The target is an archaeal ferrous iron transporter FeoA-like domain-containing protein, with this sequence: MLMPLAMLPPCRRAFVKNILGGRGLIRRLTELGFTPDAEVHVFKSSPGPILVSVRGSRVAIGWGVAMKILVEVVE

The starting binder is a nanobody, numbered sequentially along its chain: QWQLVESGGGLVQAGGSLRLSCTASGFLSLIPVIGWYRQTAGNEREWVAFIESDGDIVYADSVKGRFTISRDNAKNTVYLQMNSLKPEDTAVYYCAAKSAYDRYPSWGQGTPVTVSS

Backbone model:
């Protein structure tokens, strides 16, 4: 099931499929580890940033950014 | 705990338009991400469009240029304006939202849309 990362429940495994943004955003997110088929996991949601694990690193991203990262949920 | 109620679905001819509404039971301004999925019989739900509380919008490639998502915080309502409808747009349309503190997305009951040729 394909969804924005912002919609991913905690404790669900997902893989990065696309980034819906301009070249600057794609570059920044790729440098943070959001590359094709990278495994991602949401640890915590809050009114501020979302805490995400990507390729073993923890990254804080905003809801608007998380909406632009498309992930595929397996299982 | 809040609920989402969809309305505006129905039968429409190809090339026609429909406007779907999703009304939230709580303050929409407190919901960071809300939008629409659709599901055809025998298939997974596919995302359609989402709007973020600060106004960022994303569309699936299959609907870009034809569908427009918008929100009215005063009415706690998100709209999906569907123009130039095609038979492949036939589906049950679900409103979905993710709050900052909920583990899981909230879903509406669905509103069926049928596009006849």
């Amino acid at each position: 099931m394909l969804m924005p990362l912002a919609m991913l429940p905690p404790c669900r495994r997902a893989f990065v499929k696309n980034i819906l943004g301009g070249r600057g955003l794609i570059r920044r997110l790729t440098e943070l580890g959001f590359t094709p088929d990278a495994e991602v996991h949401v640890f915590k949601s809050s009114p501020g940033p979302i805490l995400v694990s990507v390729r073993g690193s923890r990254v804080a991203i905003g809801w608007g950014v998380a909406m632009k990262i498309l992930v595929e949920v397996v299982e | 705990q809040w609920q989402l109620v969809e309305s505006g679905g129905g039968l429409v001819q190809a090339g026609g338009s429909l406007r779907l509404s999703c009304t939230a039971s709580g303050f929409l301004s407190l919901i960071p991400v809300i939008g629409w999925y659709r599901q055809t019989a025998g298939n997974e739900r596919e995302w359609v469009a989402f709007i973020e509380s600060d106004g960022d919008i994303v569309y699936a490639d299959s609907v870009k240029g034809r569908f427009t998502i918008s929100r009215d915080n005063a009415k706690n309502t998100v709209y999906l304006q569907m123009n130039s409808l095609k038979p492949e747009d036939t589906a049950v349309y679900y409103c979905a939202a993710k709050s900052a503190y909920d583990r899981y997305p909230s879903w509406g009951q669905g509103t069926p849309v049928t596009v006849s040729s």

Every structure and binding outcome here is a computed prediction, not a measurement.

We begin with K98L, in the binder's CDR3, where the lysine lies against target M7 and W63. Built from the starting design, this variant is predicted to be by far the weaker binder. It has no reliable placement on the target, so we can only infer that branched leucine is a poor substitute for lysine's long reach and charged tip. The starting design remains the parent, the one we build on.

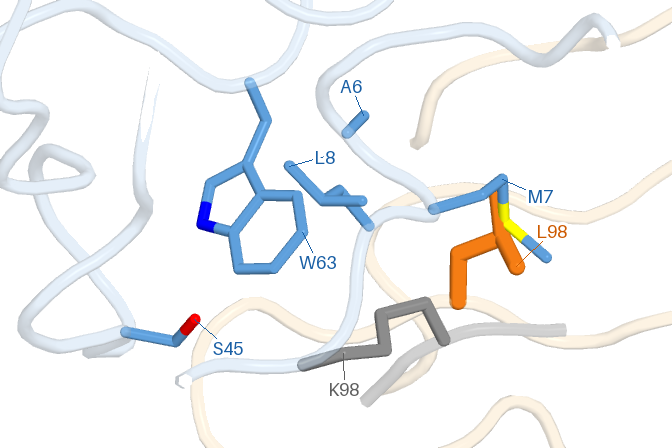
K98L laid onto the parent's pose near target M7 and W63, with the old side chain gray, the new one orange and target residues blue. In every panel, a dashed line is a polar contact in that particular model; the text follows the consensus of the predictions, so the two can differ.

Next is V33W, in CDR1. This valine nestles among target M7, W63 and M67. Following the change, the nanobody is expected to bind much more weakly, and we keep the valine. No convincing complex forms, probably because an indole is too bulky for that space.

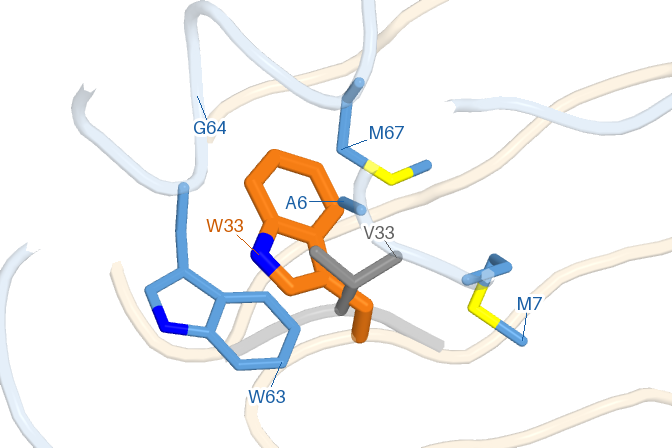
V33W with target M7, W63 and M67.

Now K98H puts a ring where the lysine meets target M7 and W63. Due to this change, the modelled interaction is severely undermined, leaving the pose uncertain. Like leucine, histidine is shorter than lysine, and it is mostly uncharged, so either length or charge could matter.

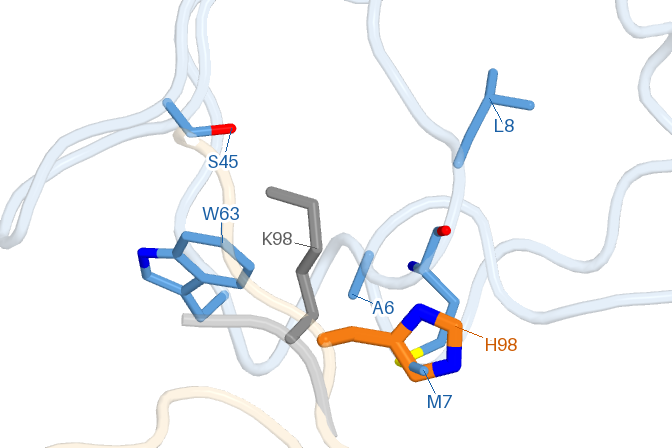
K98H laid onto the parent's pose, beside target M7 and W63.

The next step is F50H/A100K/Y104F. F50, in CDR2, covers target P4, M7 and M67; in CDR3, A100 touches target S46 and P47, and Y104 touches target P9. Compared with the parent, this is a much weaker binder in the prediction, with no dependable pose. A polar histidine may suit the methionines poorly, but we cannot separate the three changes.

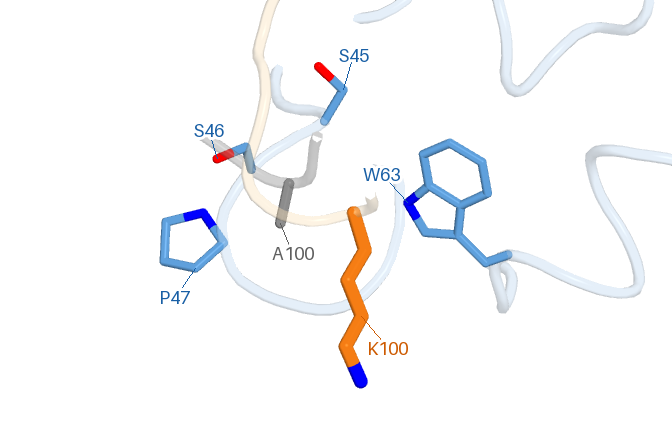
A100K with target S46, P47 and W63.

Consider R103T, at a CDR3 arginine that only grazes target P9, P10 and C11. Following it, the nanobody is predicted to bind about as strongly as before, and the parent stays. Threonine still brushes both prolines, which suggests the arginine contributes little here.

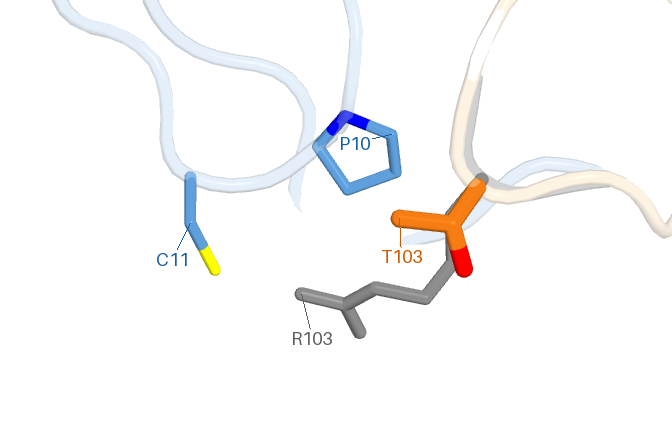
R103T with target P10 and C11.

With F50M/A96W/A100T, we change the ring over target P4, M7 and M67, a CDR3 alanine just within reach of target M7, and the alanine beside target S46 and P47. The computed interaction is badly undermined, and we keep none of them. Losing the ring or crowding in a tryptophan could be responsible, though there is no trustworthy structure to check.

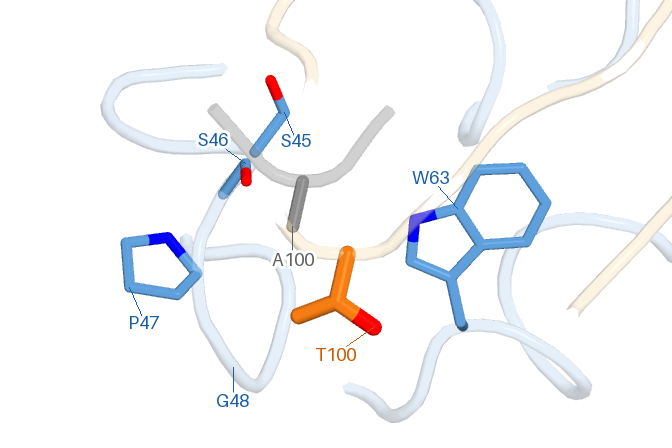
A100T with target S46, P47 and W63.

V58I adds one carbon to a CDR2 valine resting on target L20 and M67. Built from the parent, this variant is predicted to be the stronger binder, and it becomes the new parent. Isoleucine keeps the same partners and plausibly fills the greasy space more fully. Elsewhere, binder V33 gains contact with target A6, binder Y37 with target M3, and binder A100 with target W63.

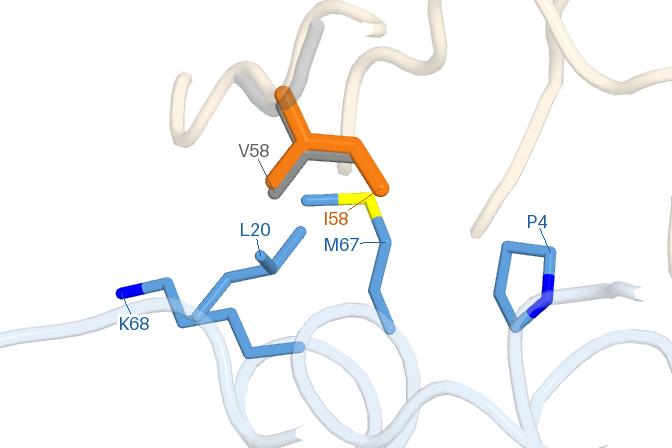
V58I with target L20, M67 and K68.

Then comes I58L/A96M/A100G. I58 sits on target L20 and M67, A96 skims target M7, and A100 meets target S46, P47 and W63. Following these changes, predicted binding is far weaker, so the parent stands. The pose is unresolved. Glycine gives up a side chain and may loosen the loop, but the other changes could share the blame.

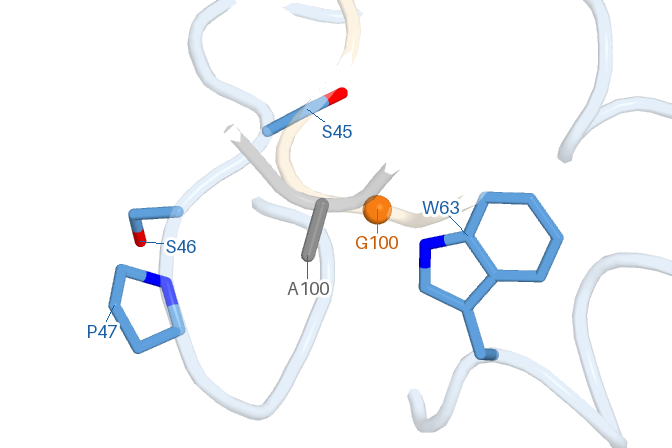
A100G with target S46, P47 and W63.

R103I replaces an arginine that, in this parent, leans on target P10. The modelled interaction is essentially undisturbed, and we stay with arginine. Isoleucine also leans on that proline, while binder Y37 loses target M3 and binder Y104 loses target P10. Apparently position 103 does not need a positive charge.

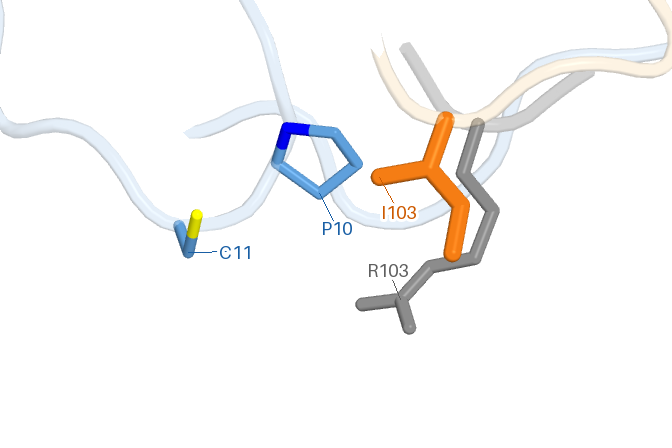
R103I with target P10 and C11.

Now take P32G/F50I/R103Y. The CDR1 proline touches target W63, the phenylalanine target P4, M7 and M67, and the arginine target P10. The variant is expected to be much the weaker binder, and we set it aside. It cannot be placed with confidence; a floppier CDR1 and the missing ring at 50 are both plausible causes.

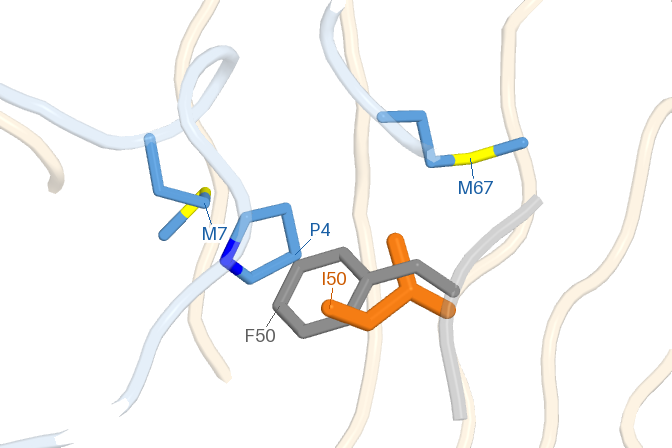
F50I with target P4, M7 and M67.

P32L/I58V/Y101F alters the proline on target W63, the isoleucine on target L20 and M67, and a CDR3 tyrosine on target P47. Following this step, the nanobody is computed to bind far more weakly, and the parent is unchanged. L32 still meets target W63, and V58 touches target L20, M67 and K68, but F101 makes no lasting contact. Binder V33, E44 and A100 also lose their packing against target A6, M1 and S46, respectively. Going back to valine probably explains part of the loss, and the disengaged ring at 101 may add to it.

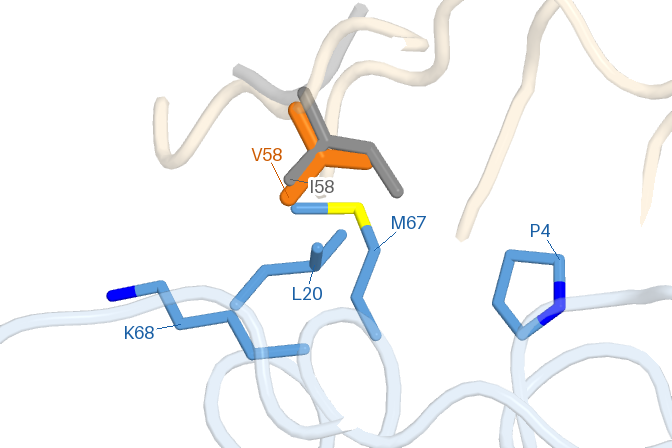
I58V with target L20, M67 and K68.

V33Q brings an amide to the valine's place among target A6, M7, W63 and M67. Due to this change, the predicted interaction is greatly undermined, and valine stays. No clear binding arrangement emerges. Glutamine is longer, and burying its polar end among these hydrophobic groups is likely costly.

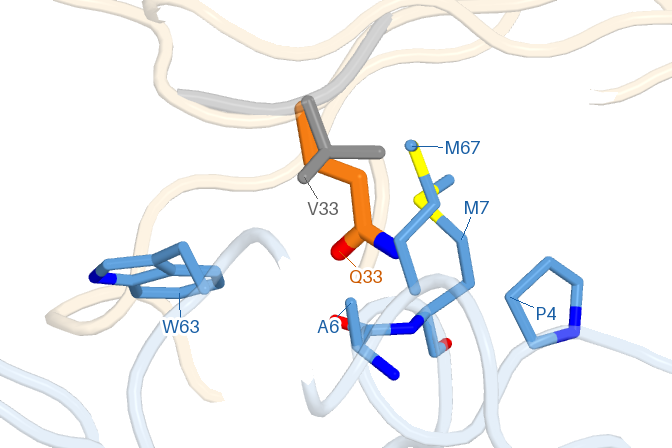
V33Q laid onto the parent's pose, among target A6, M7, W63 and M67.

Next, A100Y enlarges the alanine facing target S46, P47 and W63. Set against its parent, this variant is the stronger binder in the prediction, and we carry it forward. Tyrosine touches the same residues, presumably offering them more surface, although binder Y37 no longer rests on target M3, nor binder E44 on target M1.

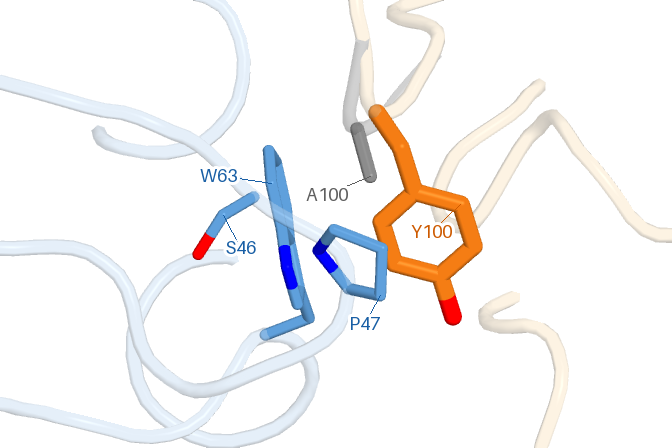
A100Y with target S46, P47 and W63.

In I57A/A96L/R103N, the CDR2 isoleucine hardly reaches target M67, the alanine hardly reaches target M7, and the arginine lies on target P10. Following these changes, the nanobody is predicted to bind more strongly, and all three pass into the parent.

A57 stays peripheral, but L96 now presses on target M7. N103 touches target P10 and K44 and hydrogen-bonds to the backbone of target S45. Further hydrogen bonds join binder Y37 and K98 to the backbone at target L2 and L8, and the backbone of binder D102 to target S45. In exchange, binder E44 loses its hydrogen bond to target M1, and binder E52 and D56 stop packing against target W63 and K68. The added packing and polar links may both help, but no single change can claim the gain.

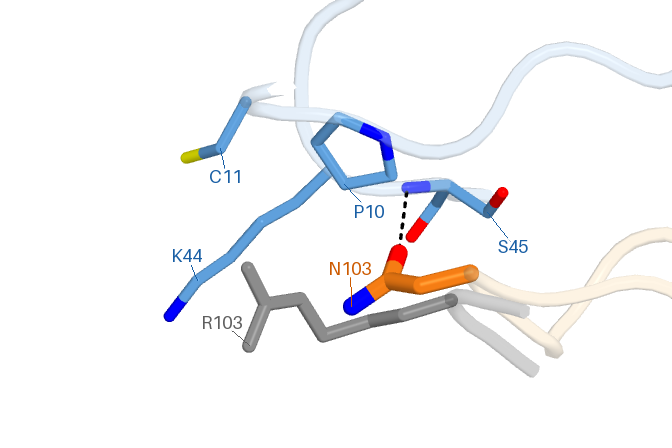
R103N with target P10, K44 and S45.

Y100A puts alanine back in place of the tyrosine, which now rests only on target W63. Due to this change, the computed interaction is sharply undermined, so we keep tyrosine. Alanine still touches target W63 and makes a backbone-to-backbone hydrogen bond with target S46, while binder N103 loses target K44. A methyl group, it seems, cannot replace a broad aromatic contact.

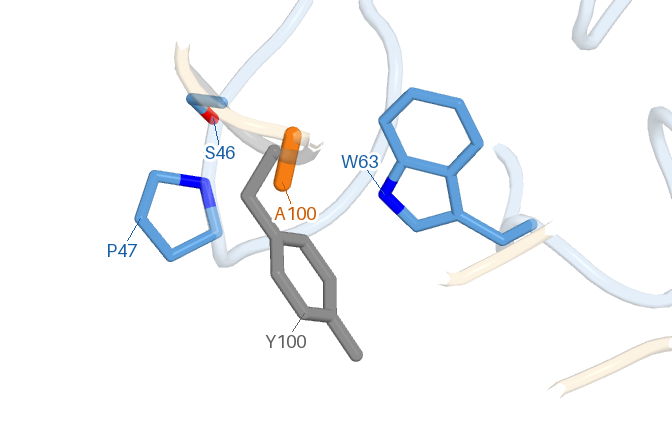
Y100A with target S46, P47 and W63.

V33L lengthens the valine surrounded by target A6, M7, W63 and M67. Built from the parent, this variant is predicted to be the weaker binder and is not kept. Leucine holds on to target A6, M7 and M67 but loses W63, while binder K98 picks up that tryptophan and a hydrogen bond to the backbone of target A6. The penalty is milder than for tryptophan or glutamine, consistent with a tight hydrophobic site.

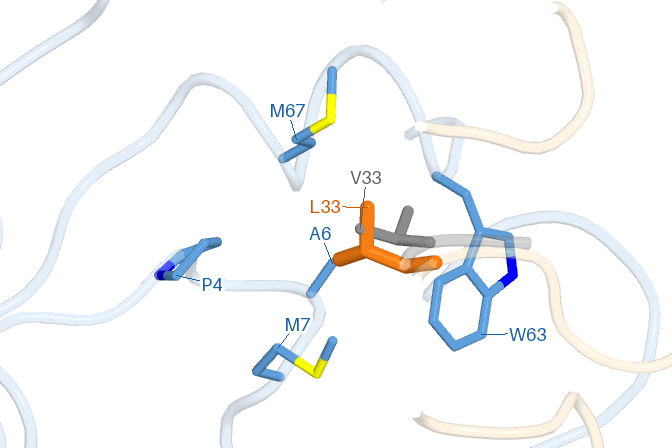
V33L with target A6, M7, W63 and M67.

Now I58M/A97L/K98F. I58 contacts target L20, M67 and K68, A97 grazes target M7, and K98 lies along target M7 while hydrogen-bonding to the backbone of target L8. Following these changes, binding is expected to be far weaker, with no credible pose. Phenylalanine cannot make lysine's hydrogen bond, which may contribute, though the changes are not isolated.

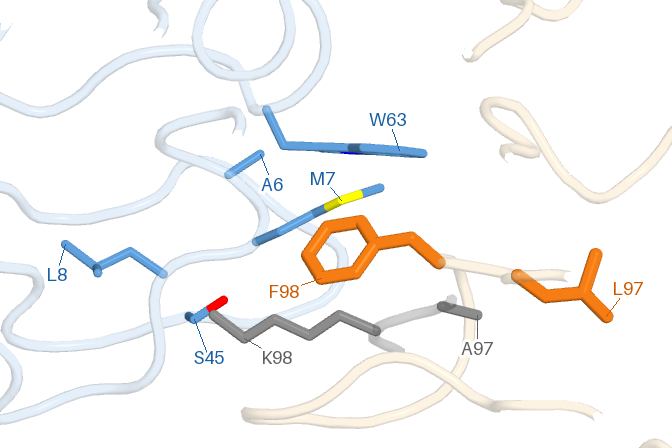
K98F and A97L with target M7, L8 and W63.

That leaves the parent, V58I/A100Y/I57A/A96L/R103N, as the best of the series, with a confidently modelled interface and predicted binding far better than the start: QWQLVESGGGLVQAGGSLRLSCTASGFLSLIPVIGWYRQTAGNEREWVAFIESDGDAIYADSVKGRFTISRDNAKNTVYLQMNSLKPEDTAVYYCLAKSYYDNYPSWGQGTPVTVSS

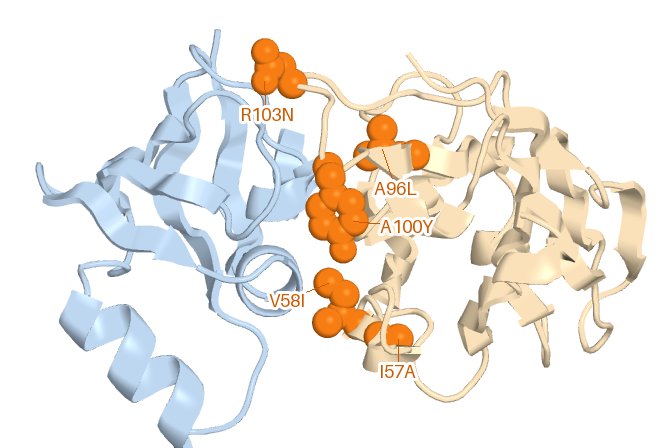
The whole final complex, with the target pale blue, the binder pale orange and side chains that differ from the start as orange spheres.

So what does this target want? The predictions favor close hydrophobic cover over target M7, W63, M67 and L20: a compact valine at binder position 33, isoleucine rather than valine at 58, and tyrosine rather than alanine at 100. They also favor lysine at 98, which can both lie against target M7 and reach the backbone of target L8. Binder P32, F50, L96 and Y101 appear to extend the packing, though they were only changed in combination.

Around that core, the best model has framework Y37, W47 and W107 covering the target's N-terminal strand, and binder D56 in a salt bridge with target K68; none of these was varied. Binder position 103 is tolerant, with asparagine offering a hydrogen bond to the target's backbone. What the predictions discourage is extra bulk or polarity at 33, trading away the lysine at 98, and shrinking the aromatic side chain at 100.